# Substitutions in an antibody Fv against flagellar protein FliL

The target is flagellar protein FliL from Desulfovibrionaceae.

Target sequence: MRHATLPRLLAALLVCLLWPQAGHTQADAVVRGGTAVYPGLDVNIADGGRLARLHIAFEAQCVDAPSAQMAASPQTREAILLFLRDKTATELATVPGKRQFKQDLMAVMNKAMGGPRVVRLYFLQLVVL

Starting Fv, numbered sequentially along each chain: VH: EVQLVQSGAEVKKPGSSVKVSCKASGYDFEYALMHWVRQAPGQGLEWIGEIVARSGRTNYNQKFKDRATLTVDKSTSTAYMELSSLRSEDTAVYYCARYYPEDGGGVGTDIWGQGTLVTVSS VL: DIQMTQSPSSVSASVGDRVTITCKASQGIDLDLAWYQQKPGKSPKLLIYAANKLQSGVPSRFSDSGSGTDFTLTISSLQPEDFATYFCQQDDYGRITFGGGTKVEIK

This is the structural model for those sequences.
Amino acid sequence: MRHATLPRLLAALLVCLLWPQAGHTQADAVVRGGTAVYPGLDVNIADGGRLARLHIAFEAQCVDAPSAQMAASPQTREAILLFLRDKTATELATVPGKRQFKQDLMAVMNKAMGGPRVVRLYFLQLVVL
Amino acid sequence: EVQLVQSGAEVKKPGSSVKVSCKASGYDFEYALMHWVRQAPGQGLEWIGEIVARSGRTNYNQKFKDRATLTVDKSTSTAYMELSSLRSEDTAVYYCARYYPEDGGGVGTDIWGQGTLVTVSS
Amino acid sequence: DIQMTQSPSSVSASVGDRVTITCKASQGIDLDLAWYQQKPGKSPKLLIYAANKLQSGVPSRFSDSGSGTDFTLTISSLQPEDFATYFCQQDDYGRITFGGGTKVEIK
Repeated sequence: MRHATLPRLLAALLVCLLWPQAGHTQADAVVRGGTAVYPGLDVNIADGGRLARLHIAFEAQCVDAPSAQMAASPQTREAILLFLRDKTATELATVPGKRQFKQDLMAVMNKAMGGPRVVRLYFLQLVVL
Repeated sequence: EVQLVQSGAEVKKPGSSVKVSCKASGYDFEYALMHWVRQAPGQGLEWIGEIVARSGRTNYNQKFKDRATLTVDKSTSTAYMELSSLRSEDTAVYYCARYYPEDGGGVGTDIWGQGTLVTVSS
Repeated sequence: DIQMTQSPSSVSASVGDRVTITCKASQGIDLDLAWYQQKPGKSPKLLIYAANKLQSGVPSRFSDSGSGTDFTLTISSLQPEDFATYFCQQDDYGRITFGGGTKVEIK
């Protein structure tokens, strides 16, 4: 029961209703209390000599509301996107690889924020196509 | 040196309350979570809840949410767990345990307090 | 809540033996898992967290493996100091569940 509540779904739906104009735009993070919500990020990643598509959606539980604002900031978002782009389909194909990815993403965000302000990530989607 | 030092053992009567303290040192208290876990004699570990030290936000095991209260005093780097309406089955060792997420934190808690025995008897 | 079923409940072993302890989660391939050692009268001690990362000071004879819902802790060559009770732990959005424990005893 920790996955979507009605208010979060409504905010995400408003962003999704604008989607046809953007095609593959990176949705803005939404801050709710001490949590930053990333409803969808998409990047191309390497798959041998080909490209695959990485899609993630996650929530970052932070130590307070100002920290959640920092986690949702354009600077933190840019660090996330650079991290995602460096992943490969091969490393994400296994359960251990996905577990390491989740831990590494939190470390990237905390480094971008200058301290351990993100305390947990809760992934709603982590998909390689 | 990172340490969690808990208050001493307590003997309580049924229906009363207990408040266990956990004083932290050696790290930045506000950048961590504190978990509370208990262990009845000869039994496994049972999670009571957690508190975010910086904001005071709590998350409780549903079993305890009506009886447990977690608080912090940031000025003394001390966490507190209060359990009310005590029963004999609440007899256990109560632990505080730090969750510190720096550098890719995990599911585990790396530093535990020494434990506080709470005995509930008539 | 996710339930953790840990087995066996106890094992008798000799120094030098390989010991394997399992935890099964009731659901979820996104499960993060930690392993703890507890000696009588002492607090639990973190052994392994976050995808096979050993806690500082933990000997390399401890390892974990697993995928999906099935996870194992392995002690490759049991030492006298390893006789203790071992617990697994998962964290589901801050809701923590422990396995029931496995007591490793001297044969």

All structures and effects described here come from computation, not from experiment.

## Round 1: heavy-chain E102L / light-chain D32W

Heavy-chain Glu102 in CDR-H3 rests against target Pro116, and light-chain Asp32 in CDR-L1 grazes target Arg99. With leucine and tryptophan in their places, predicted affinity falls sharply, so the starting design remains the current lead. The variant cannot be placed reliably on the target, and no contacts are available to explain the loss.

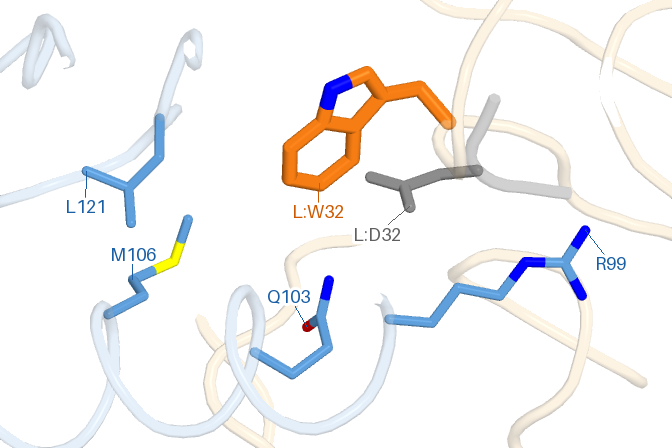
Light-chain D32W near target Arg99, Gln103, Met106 and Leu121, with the old side chain gray, the new one orange and target residues blue. Each close-up shows one of several predicted models, with close polar atoms joined by dashes; some don't hold up in repeat predictions, and the text doesn't count them.

## Round 2: heavy-chain R57Q / light-chain Y93K

Heavy-chain Arg57 in CDR-H2 has no stable target contact, while light-chain Tyr93 in CDR-L3 meets target Tyr122 through packing and a backbone hydrogen bond. The double variant is predicted to bind more tightly and becomes the current lead. Heavy-chain Gln57 remains unengaged, whereas light-chain Lys93 still lies against Tyr122 and adds a salt bridge to target Glu59. That charge pair may contribute, but neither substitution is tested alone.

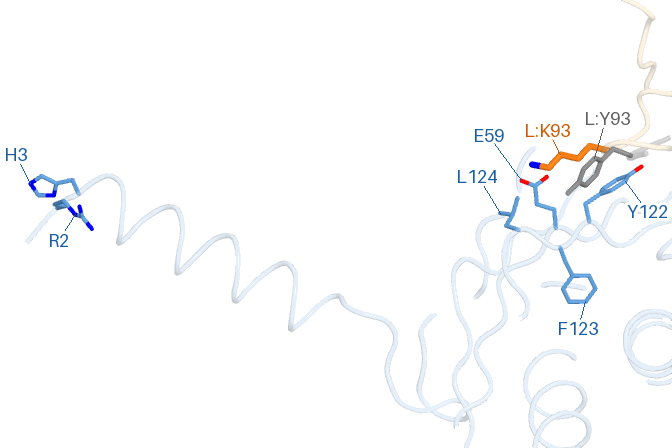
Light-chain Y93K with target Glu59, Tyr122, Phe123 and Leu124.

## Round 3: light-chain D30N

Light-chain Asp30 in CDR-L1 forms a salt bridge with target Lys102. Substituting neutral asparagine leaves predicted affinity essentially unchanged, and the current lead stands. Asn30 contacts target Tyr122 instead, and light-chain Gly94 loses its backbone hydrogen bond to that tyrosine. The salt bridge appears dispensable, or the new packing offsets its loss.

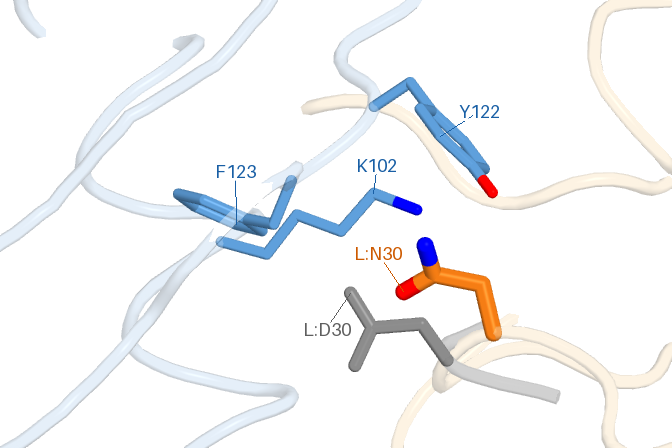
Light-chain D30N with target Lys102, Tyr122 and Phe123.

## Round 4: heavy-chain H35Q / light-chain D92Y

Heavy-chain His35 in CDR-H1 hydrogen-bonds to target Arg120, and light-chain Asp92 in CDR-L3 only brushes target Tyr122. Together the substitutions give a predicted gain and are carried forward. Heavy-chain Gln35 hardly reaches Arg120, but light-chain Tyr92 hydrogen-bonds to the backbone of target Phe123. Light-chain Ala50 and Lys53 now meet target Arg99, and light-chain Lys93 meets target Leu124, while heavy-chain Tyr99 loses its bond to the target Val119 backbone. Broader light-chain contact plausibly outweighs the lost bonds.

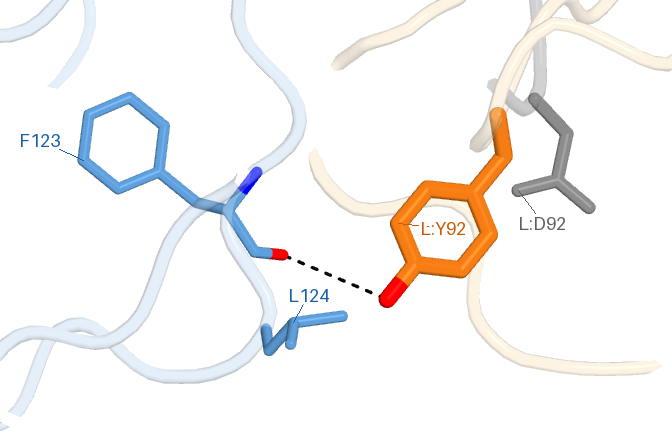
Light-chain D92Y with target Phe123 and Leu124.

## Round 5: heavy-chain R54D

Heavy-chain Arg54 in CDR-H2 lies across target Val63 and Asp64, forming a salt bridge with the latter despite the nearby positive charge of target Arg117. Aspartate here brings a large predicted loss and is not kept. Asp54 gives up the packing and sets a negative charge beside Asp64, and light-chain Lys93 leaves target Leu124. Repulsion combined with lost packing is the likely cause.

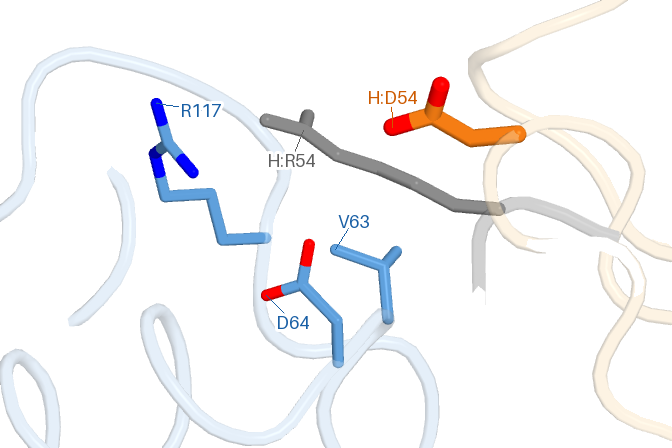
Heavy-chain R54D with target Val63, Asp64 and Arg117.

## Round 6: heavy-chain S55I / light-chain A50Y

Heavy-chain Ser55 in CDR-H2 hydrogen-bonds to the target Val63 backbone and touches target Asp64; light-chain Ala50 in CDR-L2 sits against target Arg99. With both enlarged, the Fv is predicted to bind far more weakly, and the current lead is retained. No dependable model of the complex emerges. Isoleucine lacks the serine hydroxyl and either larger residue could crowd the interface, but these explanations are conjecture.

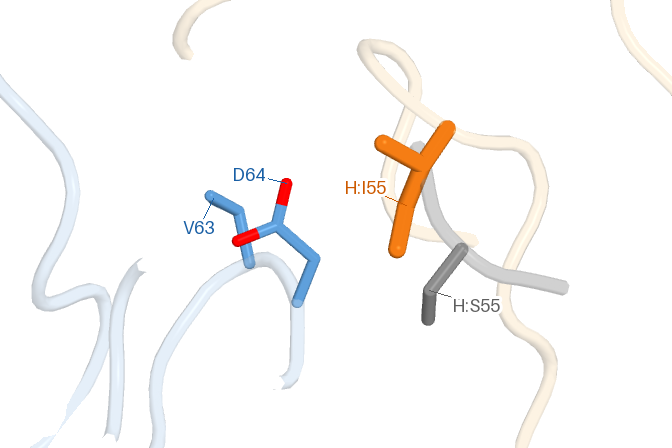
Heavy-chain S55I with target Val63 and Asp64.

## Round 7: heavy-chain R54Y

Tyrosine now replaces heavy-chain Arg54, which covers target Val63 and pairs with target Asp64. Predicted affinity holds level, so arginine stays. Tyr54 lies against both residues without a salt bridge, and light-chain Lys93 regains its bridge to target Glu59. Comparison with R54D suggests that this position needs packing and freedom from repulsion by Asp64 more than a positive charge.

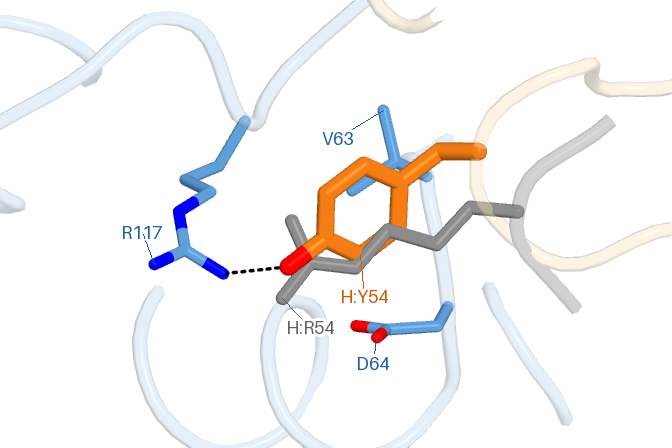
Heavy-chain R54Y with target Val63, Asp64 and Arg117.

## Round 8: heavy-chain G105W

Heavy-chain Gly105 in CDR-H3 makes marginal contact with target Met106. The tryptophan variant is predicted to bind about as tightly as the current lead and is set aside. Its ring rests on Lys102 and Gln103 of the target helix, while light-chain Ala50 loses its packing against target Arg99. One contact may simply be traded for another.

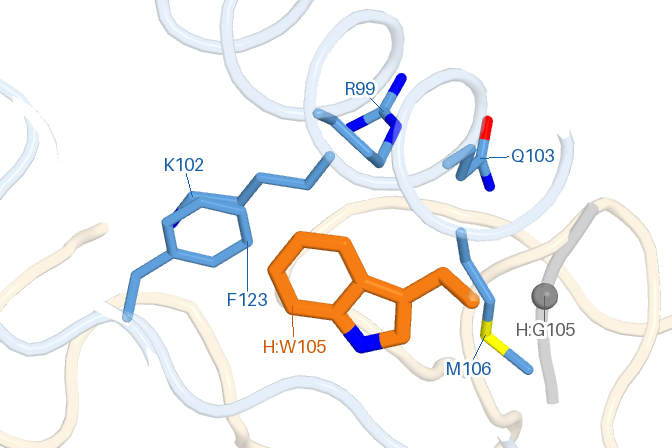
Heavy-chain G105W with target Arg99, Lys102, Gln103 and Met106.

## Round 9: heavy-chain Y99R / light-chain D91F

Both original residues engage target Arg120, heavy-chain Tyr99 in CDR-H3 by packing and light-chain Asp91 in CDR-L3 by a salt bridge. Predicted affinity falls steeply, and the pair is dropped. Heavy-chain Arg99 puts a positive charge near Arg120, and light-chain Phe91 merely skims target Tyr122. The light-chain contacts with target Phe123 and Leu124 also disappear. Exchanging attraction for repulsion around Arg120 probably explains the loss, although each substitution's share is unknown.

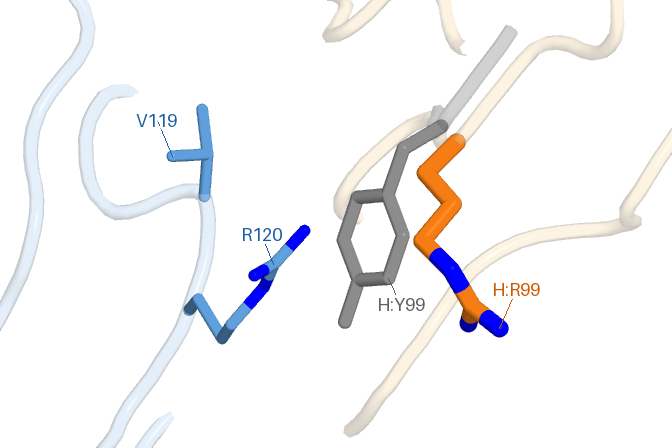
Heavy-chain Y99R with target Val119 and Arg120.

## Round 10: heavy-chain S55N/G105Q

Heavy-chain Ser55 bonds to the target Val63 backbone, and heavy-chain Gly105 lightly touches target Met106. Introducing the two amides produces a large predicted loss, leaving the current lead in place. Asn55 still contacts target Asp64 but lacks the backbone bond, while Gln105 scarcely reaches target Gln103. CDR-H3 gains contacts with target Gln103, Pro116 and Val119, yet the light chain loses those with target Phe123 and Leu124. Since position 105 tolerates tryptophan, S55N is the likelier cause.

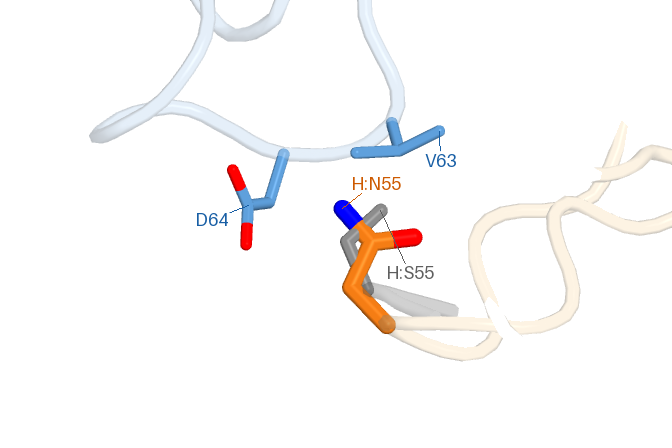
Heavy-chain S55N with target Val63 and Asp64.

## Round 11: heavy-chain G104Q / light-chain A50D

Heavy-chain Gly104 in CDR-H3 skims target Gln103, Met106 and Ala107, and light-chain Ala50 contacts target Arg99. The substitutions yield neither a predicted gain nor a loss and are not adopted. Heavy-chain Gln104 reaches target Pro116, and neighboring Asp103 engages target Met106 and Asn110. Light-chain Asp50 touches Arg99 without forming a salt bridge, which may be why the complementary charge brings no evident benefit.

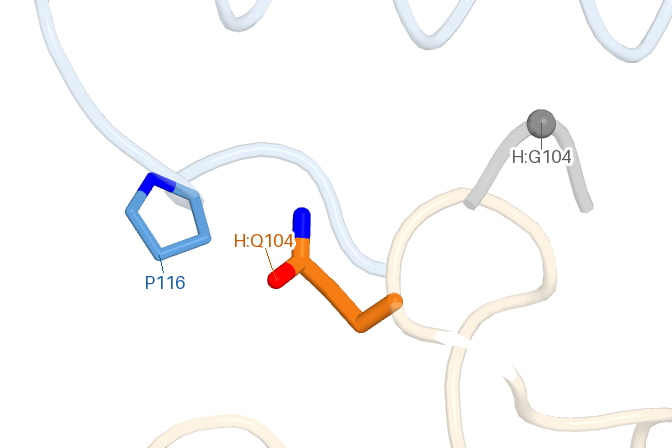
Heavy-chain G104Q with target Pro116, the old binder overlaid on the new pose.

## Round 12: heavy-chain G105Q/G106I

Heavy-chain Gly105 and Gly106 in CDR-H3 both lie just within reach of target Met106. Predicted affinity is about the same after substitution, so both glycines remain. Gln105 stays peripheral, while Ile106 settles against target Lys102, Gln103 and Met106. The contacts do not show why this packing adds nothing. Tolerance of G105Q here again points to S55N in round 10, without isolating it.

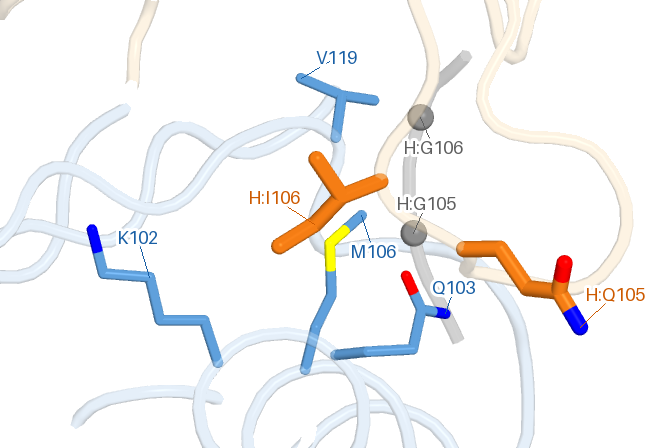
Heavy-chain G105Q/G106I with target Lys102, Gln103, Met106 and Val119.

## Round 13: light-chain N52G

Light-chain Asn52 in CDR-L2 hydrogen-bonds through its backbone to target Arg99. When its side chain is removed, predicted affinity rises, and the variant becomes the current lead. Gly52 has little contact with Arg99, but the backbone of light-chain Ala50 now bonds to it. Glycine's conformational freedom may let the loop fit around the arginine with less strain.

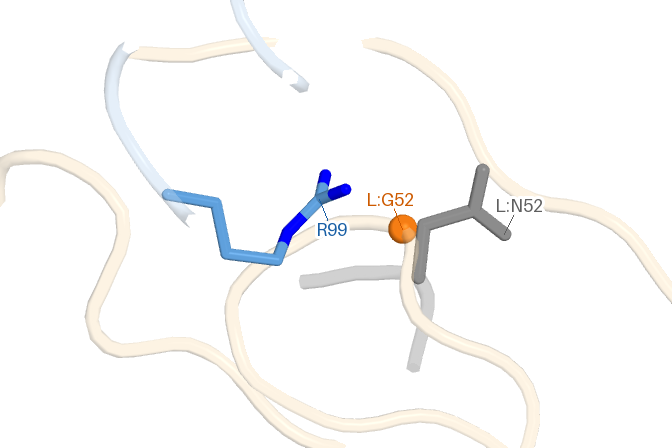
Light-chain N52G with target Arg99.

## Round 14: heavy-chain E102Y

In the current lead, heavy-chain Glu102 lies against target Gln103. Tyrosine makes no appreciable difference to predicted affinity and is not retained. Tyr102 contacts target Pro116, Val118 and Val119, hydrogen-bonding to the backbones of the first two. Meanwhile, heavy-chain Tyr31 loses its interactions with target Asn110, Arg117 and Val118, suggesting that the tyrosines compete for one patch.

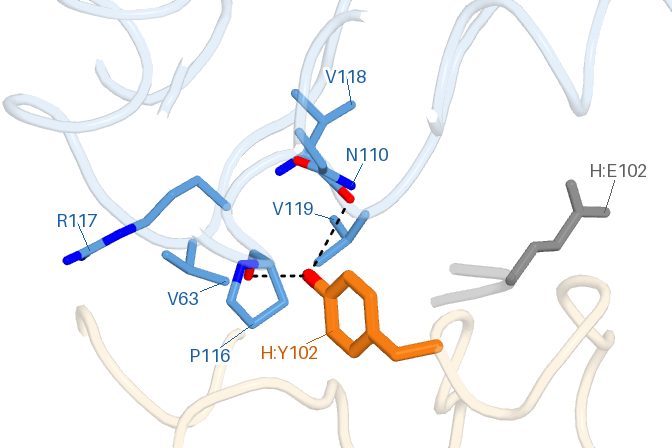
Heavy-chain E102Y with target Asn110 and Pro116 through Val119, the old binder overlaid on the new pose.

## Round 15: heavy-chain E50S/S55Y

In CDR-H2, heavy-chain Glu50 forms a salt bridge with target Arg120, and heavy-chain Ser55 bonds to the target Val63 backbone through both its hydroxyl and its main chain. The variant is predicted to bind more weakly and is discarded. Ser50 has no lasting target contact, and Tyr55 touches target Asp64 without the Val63 bonds. Light-chain Asp32 picks up a salt bridge to Arg120, apparently too little to compensate.

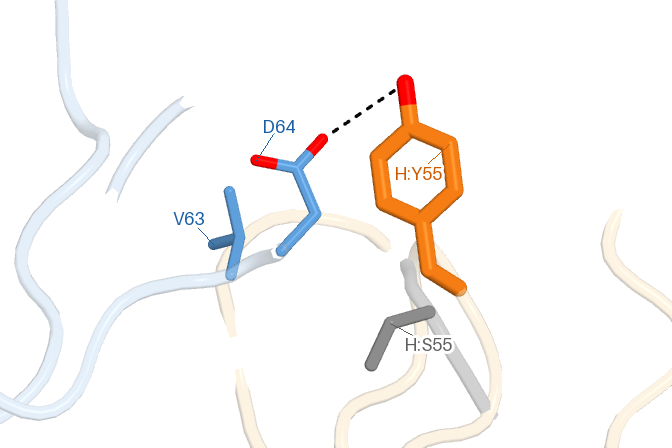
Heavy-chain S55Y with target Val63 and Asp64.

## Final design: heavy-chain H35Q/R57Q and light-chain N52G/D92Y/Y93K

The round 13 variant is the best overall and is predicted to bind far more tightly than the starting Fv, with a confidently modelled interface.

Final sequence: VH: EVQLVQSGAEVKKPGSSVKVSCKASGYDFEYALMQWVRQAPGQGLEWIGEIVARSGQTNYNQKFKDRATLTVDKSTSTAYMELSSLRSEDTAVYYCARYYPEDGGGVGTDIWGQGTLVTVSS VL: DIQMTQSPSSVSASVGDRVTITCKASQGIDLDLAWYQQKPGKSPKLLIYAAGKLQSGVPSRFSDSGSGTDFTLTISSLQPEDFATYFCQQDYKGRITFGGGTKVEIK

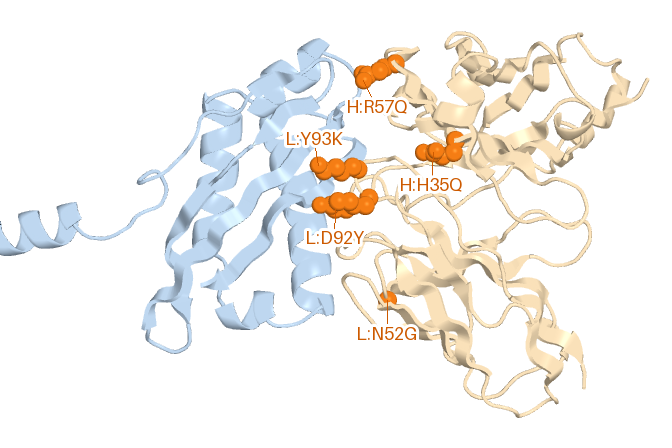
The final complex, with the target pale blue, the binder pale orange and side chains that differ from the start as orange spheres.

## What the predictions favor

The predictions favor an acidic and aromatic setting for target Arg120, supplied by heavy-chain Glu50 and Tyr99 and light-chain Asp91. At target Val63 and Asp64, they favor a large side chain, arginine or tyrosine, at heavy-chain position 54 and a small hydrogen-bonding serine at 55. Every variant replacing that serine shows a predicted loss, though always alongside another substitution. Heavy-chain Tyr31, Leu33 and Pro101 provide nonpolar cover for target Val119, but alternatives are untested.

In the light chain, the models prefer glycine at 52, with the adjacent backbone holding target Arg99. Light-chain Tyr92 and Lys93, each introduced as part of a pair, engage the target strand from Tyr122 to Leu124.

Extra bulk at heavy-chain positions 104 to 106 brings no predicted gain. The predictions argue against an acid beside target Asp64, a positive charge beside target Arg120, and changes that remove the acidic partners of Arg120 or the hydrogen bonds to the target Val63 backbone.